The starting design is an 82-residue helical minibinder that lays its third helix across a YceI-like lipid/polyisoprenoid-binding protein from a Cyclobacteriaceae bacterium. The structures described here, like every change in binding, come from computation rather than experiment.

Target: MKNILFLTLALIFGTSINSSAQKFNIDNEISSLTIFGTSTLHDWKLNAEKIIGNAEFEITGKKLKSIKALSIEVPVEPMKSGLDAIDSHMRTAMTANNSSVVTFILKEVTMLAQNTIGGYTVQANGNITIIKNTKPVALQATIEMKDDGSIRIFGETHINMTDYGVAPPQAEMGSIKTEDEVKVVFDVVFVK

Starting design: SEEEEVEELFRRSIIPLVRLKKEMKKNGKKPSRSKIRKVLRVVKEDLGELYRIYEENKDPKIFFYIQFLAIELAKIEKYAQQ

Computed backbone of the complex, before any changes:
């Protein structure tokens, strides 16, 4: 009688815990990244055609415990303006797509707070590299743990093009110019 | 330098485009079709040259010069259809 009860309790407790880090990759088909900018003449945007990334999440049950690693790469050349005439001109003039990439590499999670079931706010430090220029960035994002086991990370951040050695276009002593600050809006989905 | 060449191509194209846009928005006569075609031809040639320079190094800042010109070119083409 007593030995059967202890075996039942042991089986219940023995099935409940997995705390190892798990490897995920971005699903490009359901992810997006858009860069928004302004100028004295127009607003503009660029949509990433391809987003490559991987992450390592520590998950216990259905709870996100930590982010062990995360990297995202965005090839520059496949980006599109979303205007048919512009995209047609670009397609006509281009000959190769060995493109530069924009890279984000996570360095440190400074805050990870659960705000809903499966919902988190994260603050992190990382490095953005554009061509040869790497700069530290601090950002905040929202994390959603999906029922199918995928992990959605979305938010926005602002960067200055001149920090990366990118001089914004200008003419007429600055009366025609692109503004230095751009907004990066991301919505990326990681899958196993 | 390459940066000076890119800036000159941009200036050479964007200034006439902006002036043409202002003329098209004034009350009174539109610019002639001949004037519009001349400006558009120069801008399209300069875009082609900027793309050739971009292909040499894939520098994102050259892409932004191309993007700026292409947006303004598309606006002028749209206005010219009215």
């Amino acid at each position: 009688m007593k030995n059967i009860l202890f075996l039942t309790l042991a089986l219940i407790f023995g099935t409940s815990i997995n705390s190892s880090a798990q490897k995920f990759n971005i699903d490009n088909e359901i992810s997006s990244l858009t860069i928004f900018g302004t100028s004295t003449l127009h607003d503009w945007k660029l949509n990433a055609e391809k987003i490559i990334g991987n992450a390592e999440f520590e998950i216990t049950g259905k709870k996100l415990k930590s982010i062990k690693a995360l990297s995202i790469e965005v090839p520059v050349e496949p980006m599109k303006s979303g205007l048919d005439a512009i995209d047609s001109h670009m397609r006509t003039a281009m000959t190769a797509n060995n493109s530069s990439v924009v890279t984000f590499i996570l360095k440190e999670v400074t805050m990870l707070a659960q705000n809903t079931i499966g919902g988190y706010t994260v603050q992190a430090n990382g490095n953005i590299t554009i061509i040869k220029n790497t700069k530290p960035v601090a950002l905040q994002a929202t994390i959603e743990m999906k029922d199918d086991g995928s992990i959605r990370i979305f938010g926005e951040t602002h960067i200055n093009m001149t920090d990366y050695g990118v001089a914004p276009p200008q003419a007429e002593m600055g009366s025609i110019k692109t503004e230095d600050e751009v907004k990066v809006v991301f919505d990326v989905v990681f899958v196993k | 330098s390459e940066e000076e060449e890119v800036e000159e191509l941009f200036r050479r194209s964007i200034i006439p485009l902006v002036r043409l846009k202002k003329e098209m928005k004034k009350n009174g006569k539109k610019p002639s079709r001949s004037k519009i075609r001349k400006v558009l031809r120069v801008v399209k040639e300069d875009l082609g040259e900027l793309y050739r320079i971009y292909e040499e190094n894939k520098d994102p800042k050259i892409f932004f010069y191309i993007q700026f010109l292409a947006i303004e070119l598309a606006k002028i083409e749209k206005y010219a259809q009215q």

Along that helix, the binder's Phe63 touches the target's Leu46, Phe64 rests among Trp44, Met161, Val166 and Pro169, and Phe68 lies between the loops carrying Leu41 and Ile176. The binder's first helix meets the target loop around Ala171, while its second reaches Met90 and Met94.

The first mutant combines E55V in the second helix with E72L in the third, and is predicted to bind worse. Glu55 only grazes the target's Met94, but Glu72 lies against Leu41 and hydrogen-bonds to His42. Leucine cannot make that bond, a plausible cost, though the mutant has no reliable pose and neither replacement can be blamed alone.

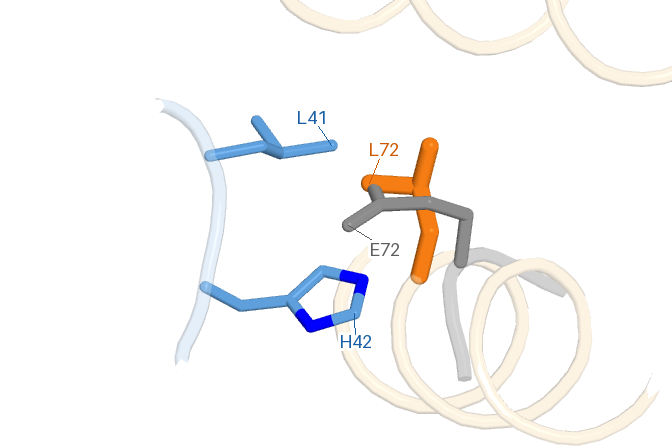
E72L beside the target's Leu41 and His42, with the old side chain in gray, the new one in orange and target residues in blue. Throughout, dashed lines are the polar contacts of just the one model drawn; the discussion ignores those that don't recur across predictions.

A70L, in the third helix, is predicted to weaken binding. Ala70 has no steady contact, but lies near the target's Ile86 and Met90. Leucine may be too bulky here, although without a dependable pose that remains a guess.

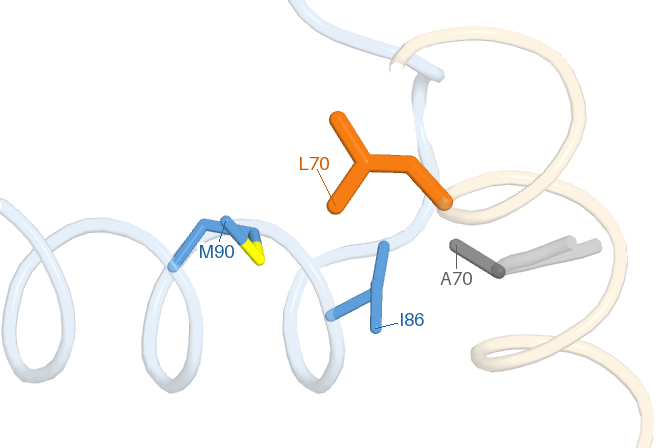
A70L with the target's Ile86 and Met90.

Pairing F10L in the first helix with L73K in the third is predicted to diminish binding. Phe10 covers the target's Pro169, Gln170 and Ala171, while Leu73 has no consistent partner. The mutant cannot be placed confidently, and either the lost ring or the added charge could be responsible.

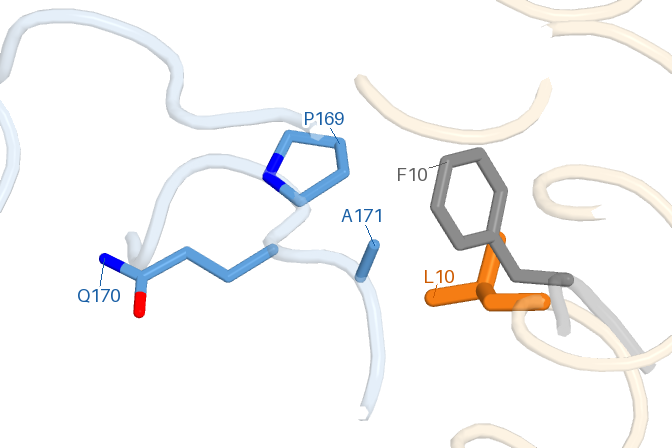
F10L with the target's Pro169, Gln170 and Ala171.

F10H on its own is predicted to bind worse. Histidine keeps an aromatic ring but is smaller and more polar, and again no clear pose emerges. The target's Pro169 to Ala171 stretch seems to prefer a broad nonpolar face.

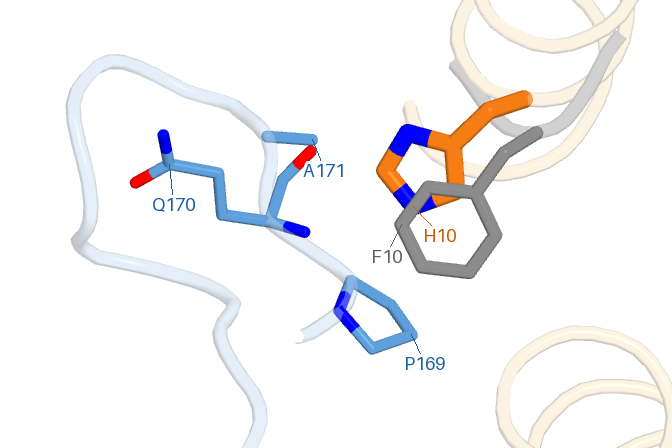
F10H laid onto the earlier design's pose, with the target's Pro169, Gln170 and Ala171.

K44R, in the binder's second helix, is predicted to strengthen binding. Neither lysine nor arginine touches the target steadily. Elsewhere, the binder's Gln67 gains the target's Trp44, while Val18 loses Ile176 and Lys58 loses Ser99. These shifts do not clearly explain the gain, but the mutant becomes the current lead.

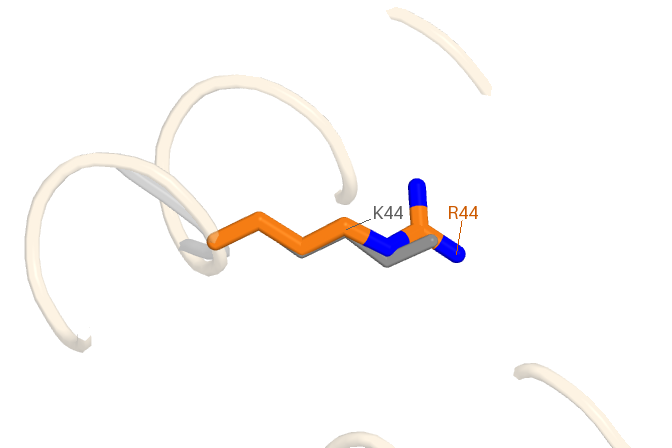
K44R with the old binder laid onto the new pose and no target residue close enough to draw.

With F63W, the design is predicted to bind much worse. In the current lead, Phe63 on the third helix fits against the target's Leu46 and Met90. Tryptophan is also hydrophobic, but its double ring may not fit this space, and the mutant has no trustworthy pose.

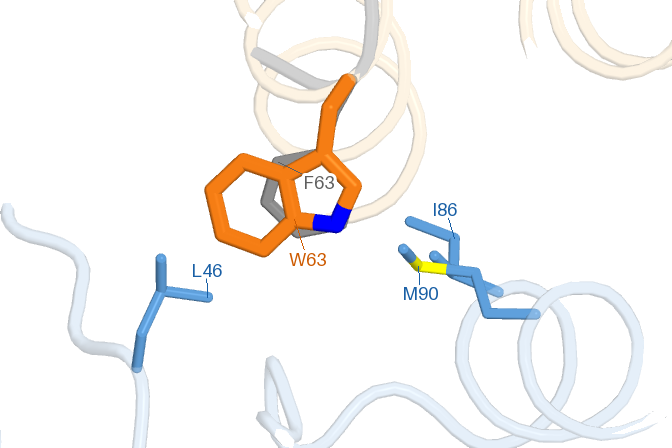
F63W laid onto the earlier design's pose, with the target's Leu46, Ile86 and Met90.

Together, I15V and Y65L are predicted to weaken binding sharply. Ile15 in the first helix touches the target's Glu172, and Tyr65 in the third rests on Pro169. Both replacements shrink side chains facing the same loop, and one removes a favorable ring-on-proline pairing. Either could explain why the pose becomes uncertain.

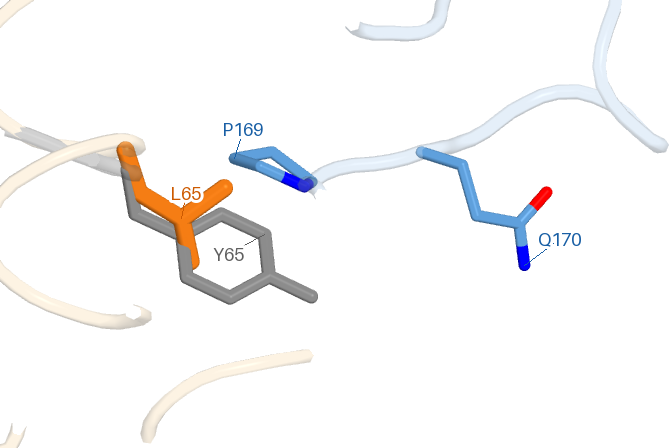
Y65L laid onto the earlier design's pose, with the target's Pro169 and Gln170.

The mutant carrying R11I and F64K is predicted to bind far worse. Arg11 in the first helix merely brushes the target's Ala171, whereas Phe64 is surrounded by Trp44, Leu46, Met161, Val166 and Pro169. Burying a charge in that greasy pocket is the likelier problem, though the replacements are not separated and no reliable pose results.

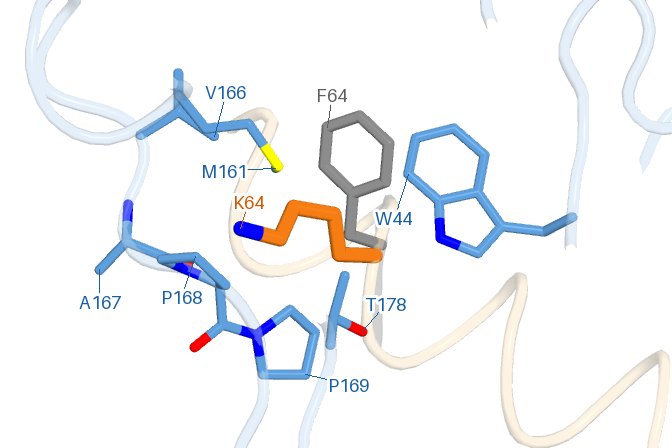
F64K laid onto the earlier design's pose, with target residues including Trp44, Met161, Val166 and Pro169.

P60L, at the start of the third helix, is predicted to boost binding greatly. Proline touches the target's Ile131 and Val166, while leucine keeps Ile131 and reaches Val76. The binder's Phe10 also picks up Ile176, and Phe63 picks up Met94. The longer nonpolar side chain probably fills this hydrophobic corner better, and the mutant takes over as the current lead.

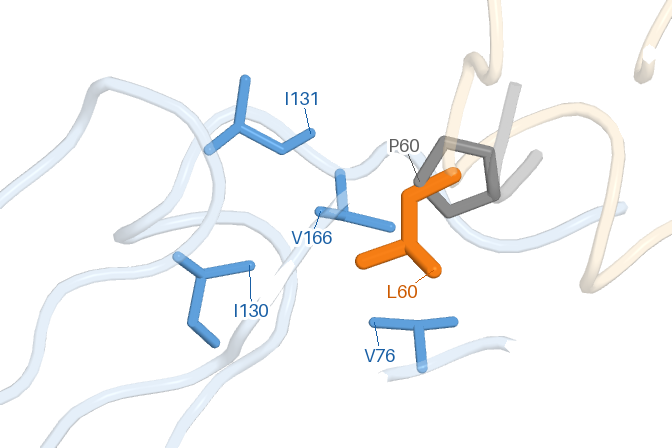
P60L with the target's Val76, Ile130, Ile131 and Val166.

Adding K21Q in the first helix and A74V in the third is predicted to strengthen binding. Lys21 grazes the target's Leu41, and glutamine has no steady contact. Ala74 hardly reaches the target's Ala85, but valine settles against both Ala85 and Ile86. The binder's Tyr54 also meets the target's Glu77, Gln67 meets Met90, and Lys58 hydrogen-bonds to the Asn98 backbone. Valine's extra nonpolar surface is an appealing explanation, though it is not tested alone. Both replacements join the current lead.

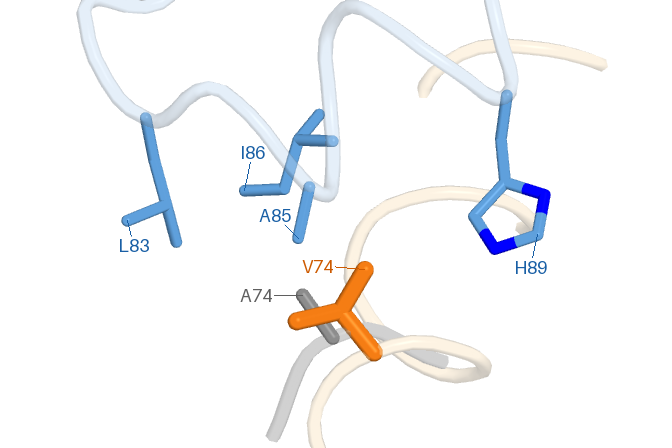
A74V with the target's Leu83, Ala85, Ile86 and His89.

E72T with the reversal V74A, both in the third helix, is predicted to diminish binding greatly. Threonine still hydrogen-bonds to the target's His42 but no longer packs against it or Leu41. Alanine gives up Ala85 and Ile86 and just skims Gly82. The pose shifts, with the binder's Phe68 gaining contacts while Phe10, Leu60 and Lys61 lose some. Shortening either side chain could have loosened the fit.

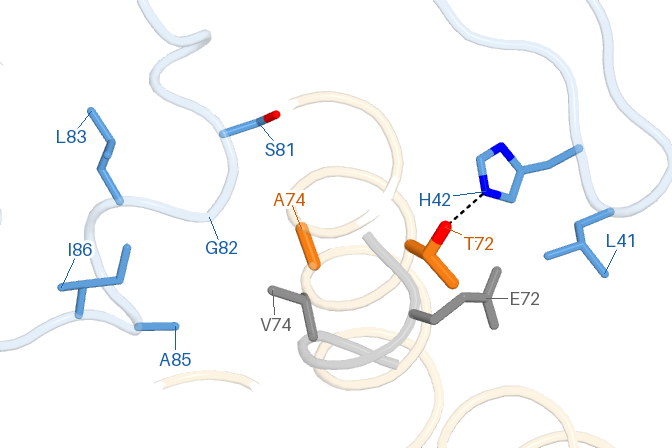
V74A and E72T with target residues including Leu41, His42, Gly82, Ala85 and Ile86.

E55Q is predicted to leave binding about the same. Glu55 in the second helix now touches the target's Ala96, and glutamine touches neighboring Thr95 instead. The negative charge appears dispensable, and the current lead keeps its glutamate.

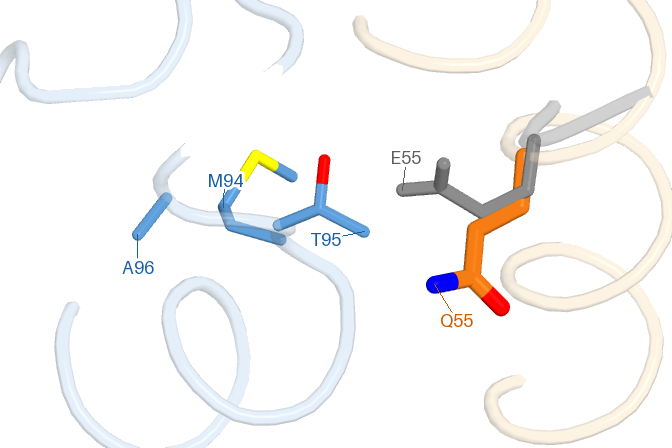
E55Q with the target's Met94, Thr95 and Ala96.

Combining K58R, in the loop before the third helix, with E72T is predicted to weaken binding substantially. Arginine preserves lysine's salt bridge to the target's Glu77 and its hydrogen bond to the Asn98 backbone. Threonine again keeps the His42 bond but loses the packing on Leu41 and His42, and several other contacts rearrange. Suspicion falls on the shared E72T, though it never appears alone.

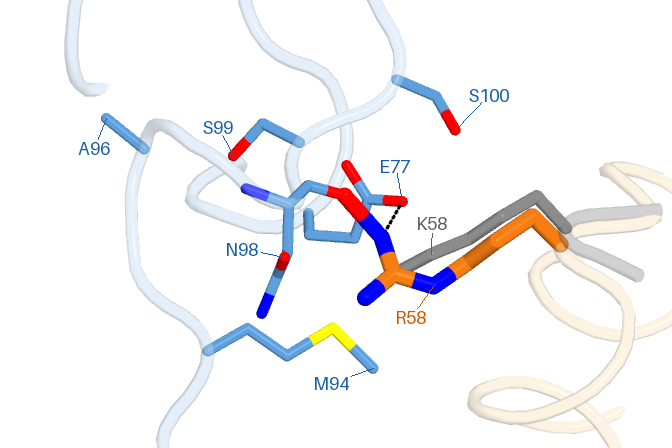
K58R with target residues including Glu77 and Asn98.

The third-helix pair K61L and F68Y is predicted to bind much worse. Lys61 leans on the target's Ala167, while Phe68 is enclosed by Ser39, Leu41, His42, Ile176 and Lys177. That slot may have no room for a hydroxyl, but the pose is uncertain and the lost lysine could matter too.

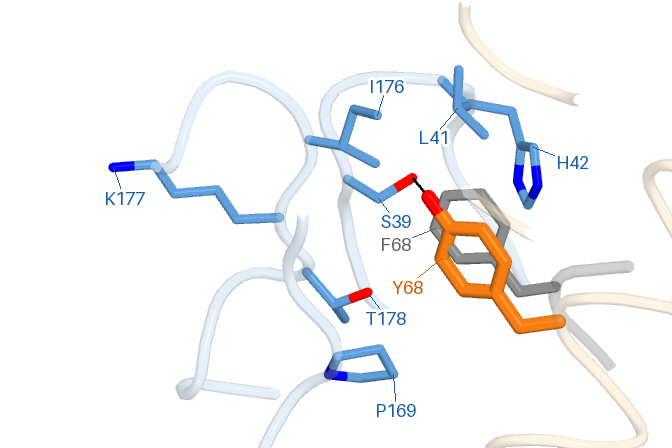
F68Y with target residues including Ser39, Leu41, His42, Ile176 and Lys177.

F10L, this time alone, is predicted to diminish binding sharply. In the current lead, Phe10 spans the target's Gln170, Ala171 and Ile176, and with leucine no dependable pose remains. Taken with the histidine result, this suggests the first helix needs a side chain here that is both large and nonpolar.

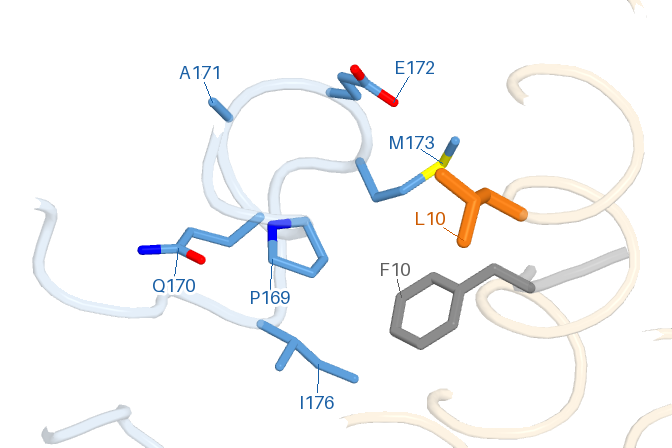
F10L with target residues including Gln170, Ala171 and Ile176.

For E55S, binding is predicted to be essentially unchanged. Serine drops the second helix's contact with the target's Ala96, while the binder's Ile66 and Ala70 pick up Met90. Position 55 seems to contribute little, and the current lead stands.

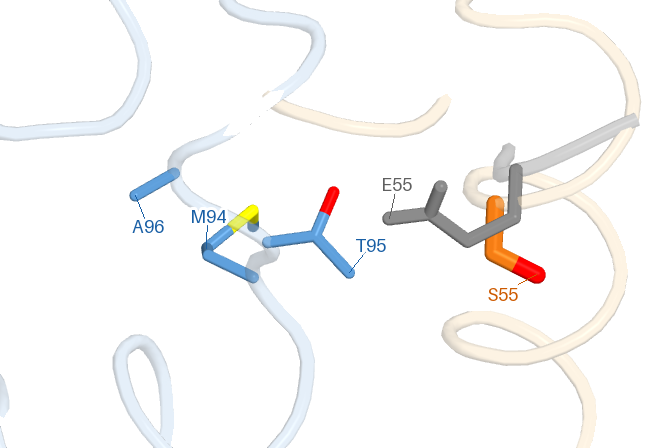
E55S with the target's Met94, Thr95 and Ala96.

R11E, in the first helix, is predicted to bind far worse. Arg11 only skims the target's Glu172, and the new glutamate rests on Ala171. The binder's Phe10 trades Ile176 for Pro169, Tyr51 loses Ala93, and Tyr54 loses its hydrogen bond to the target's Glu77. Repulsion from Glu172 may be unsettling the interface, so even a glancing position can matter.

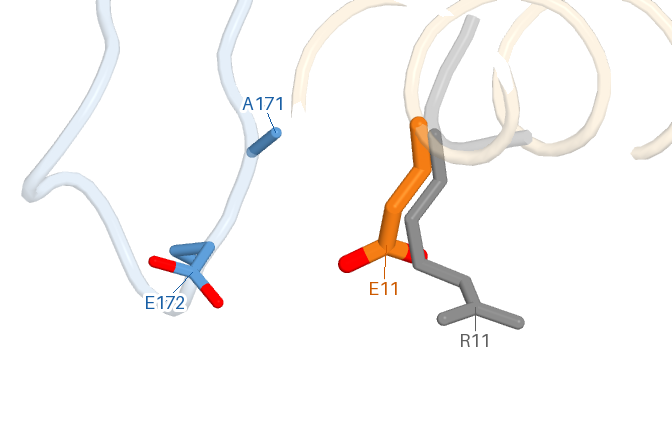
R11E with the target's Ala171 and Glu172.

The best design overall carries K21Q, K44R, P60L and A74V. It is predicted to bind far better than the starting design, with a confidently modelled interface.

Final design: SEEEEVEELFRRSIIPLVRLQKEMKKNGKKPSRSKIRKVLRVVREDLGELYRIYEENKDLKIFFYIQFLAIELVKIEKYAQQ

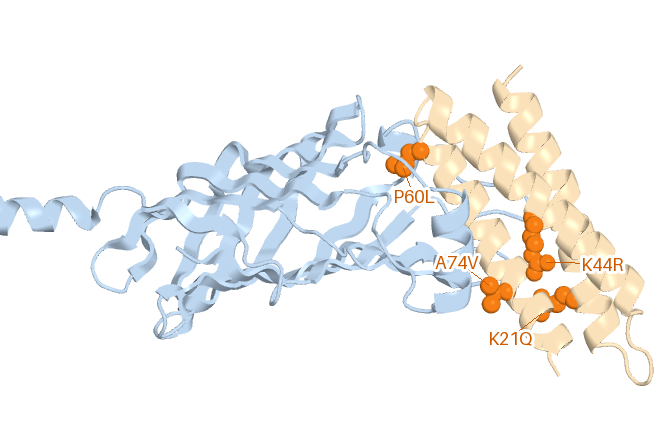
The final complex, with the target in pale blue, the binder in pale orange and the side chains that differ from the start as orange spheres.

Against this target, the predictions favor a closely fitted hydrophobic face on the binder's third helix. Phe63 covers the target's Leu46, Val76, Met90 and Met94, Phe64 fills the pocket at Trp44, and Phe68 sits between Leu41 and Ile176. Aliphatic side chains extend that face: leucine at 60, which gives the largest single gain, and probably valine at 74, against Ala85 and Ile86. From the first helix, Phe10 supplies a broad nonpolar ring for the loop around Ala171.

Around this core, the favored design keeps Tyr65 on the target's Pro169, Lys58 and Tyr54 paired with the target's Glu77, and the binder's Glu72 both packing on and hydrogen-bonding to His42. Position 55 tolerates glutamate, glutamine or serine.

The predictions disfavor leucine or histidine at 10, extra bulk at 63 or 70, and a negative charge at 11, near the target's Glu172. Lysine at 64, tyrosine at 68 and leucine or threonine at 65 and 72 respectively also look risky, as does leucine at 72, though each is seen only alongside another replacement.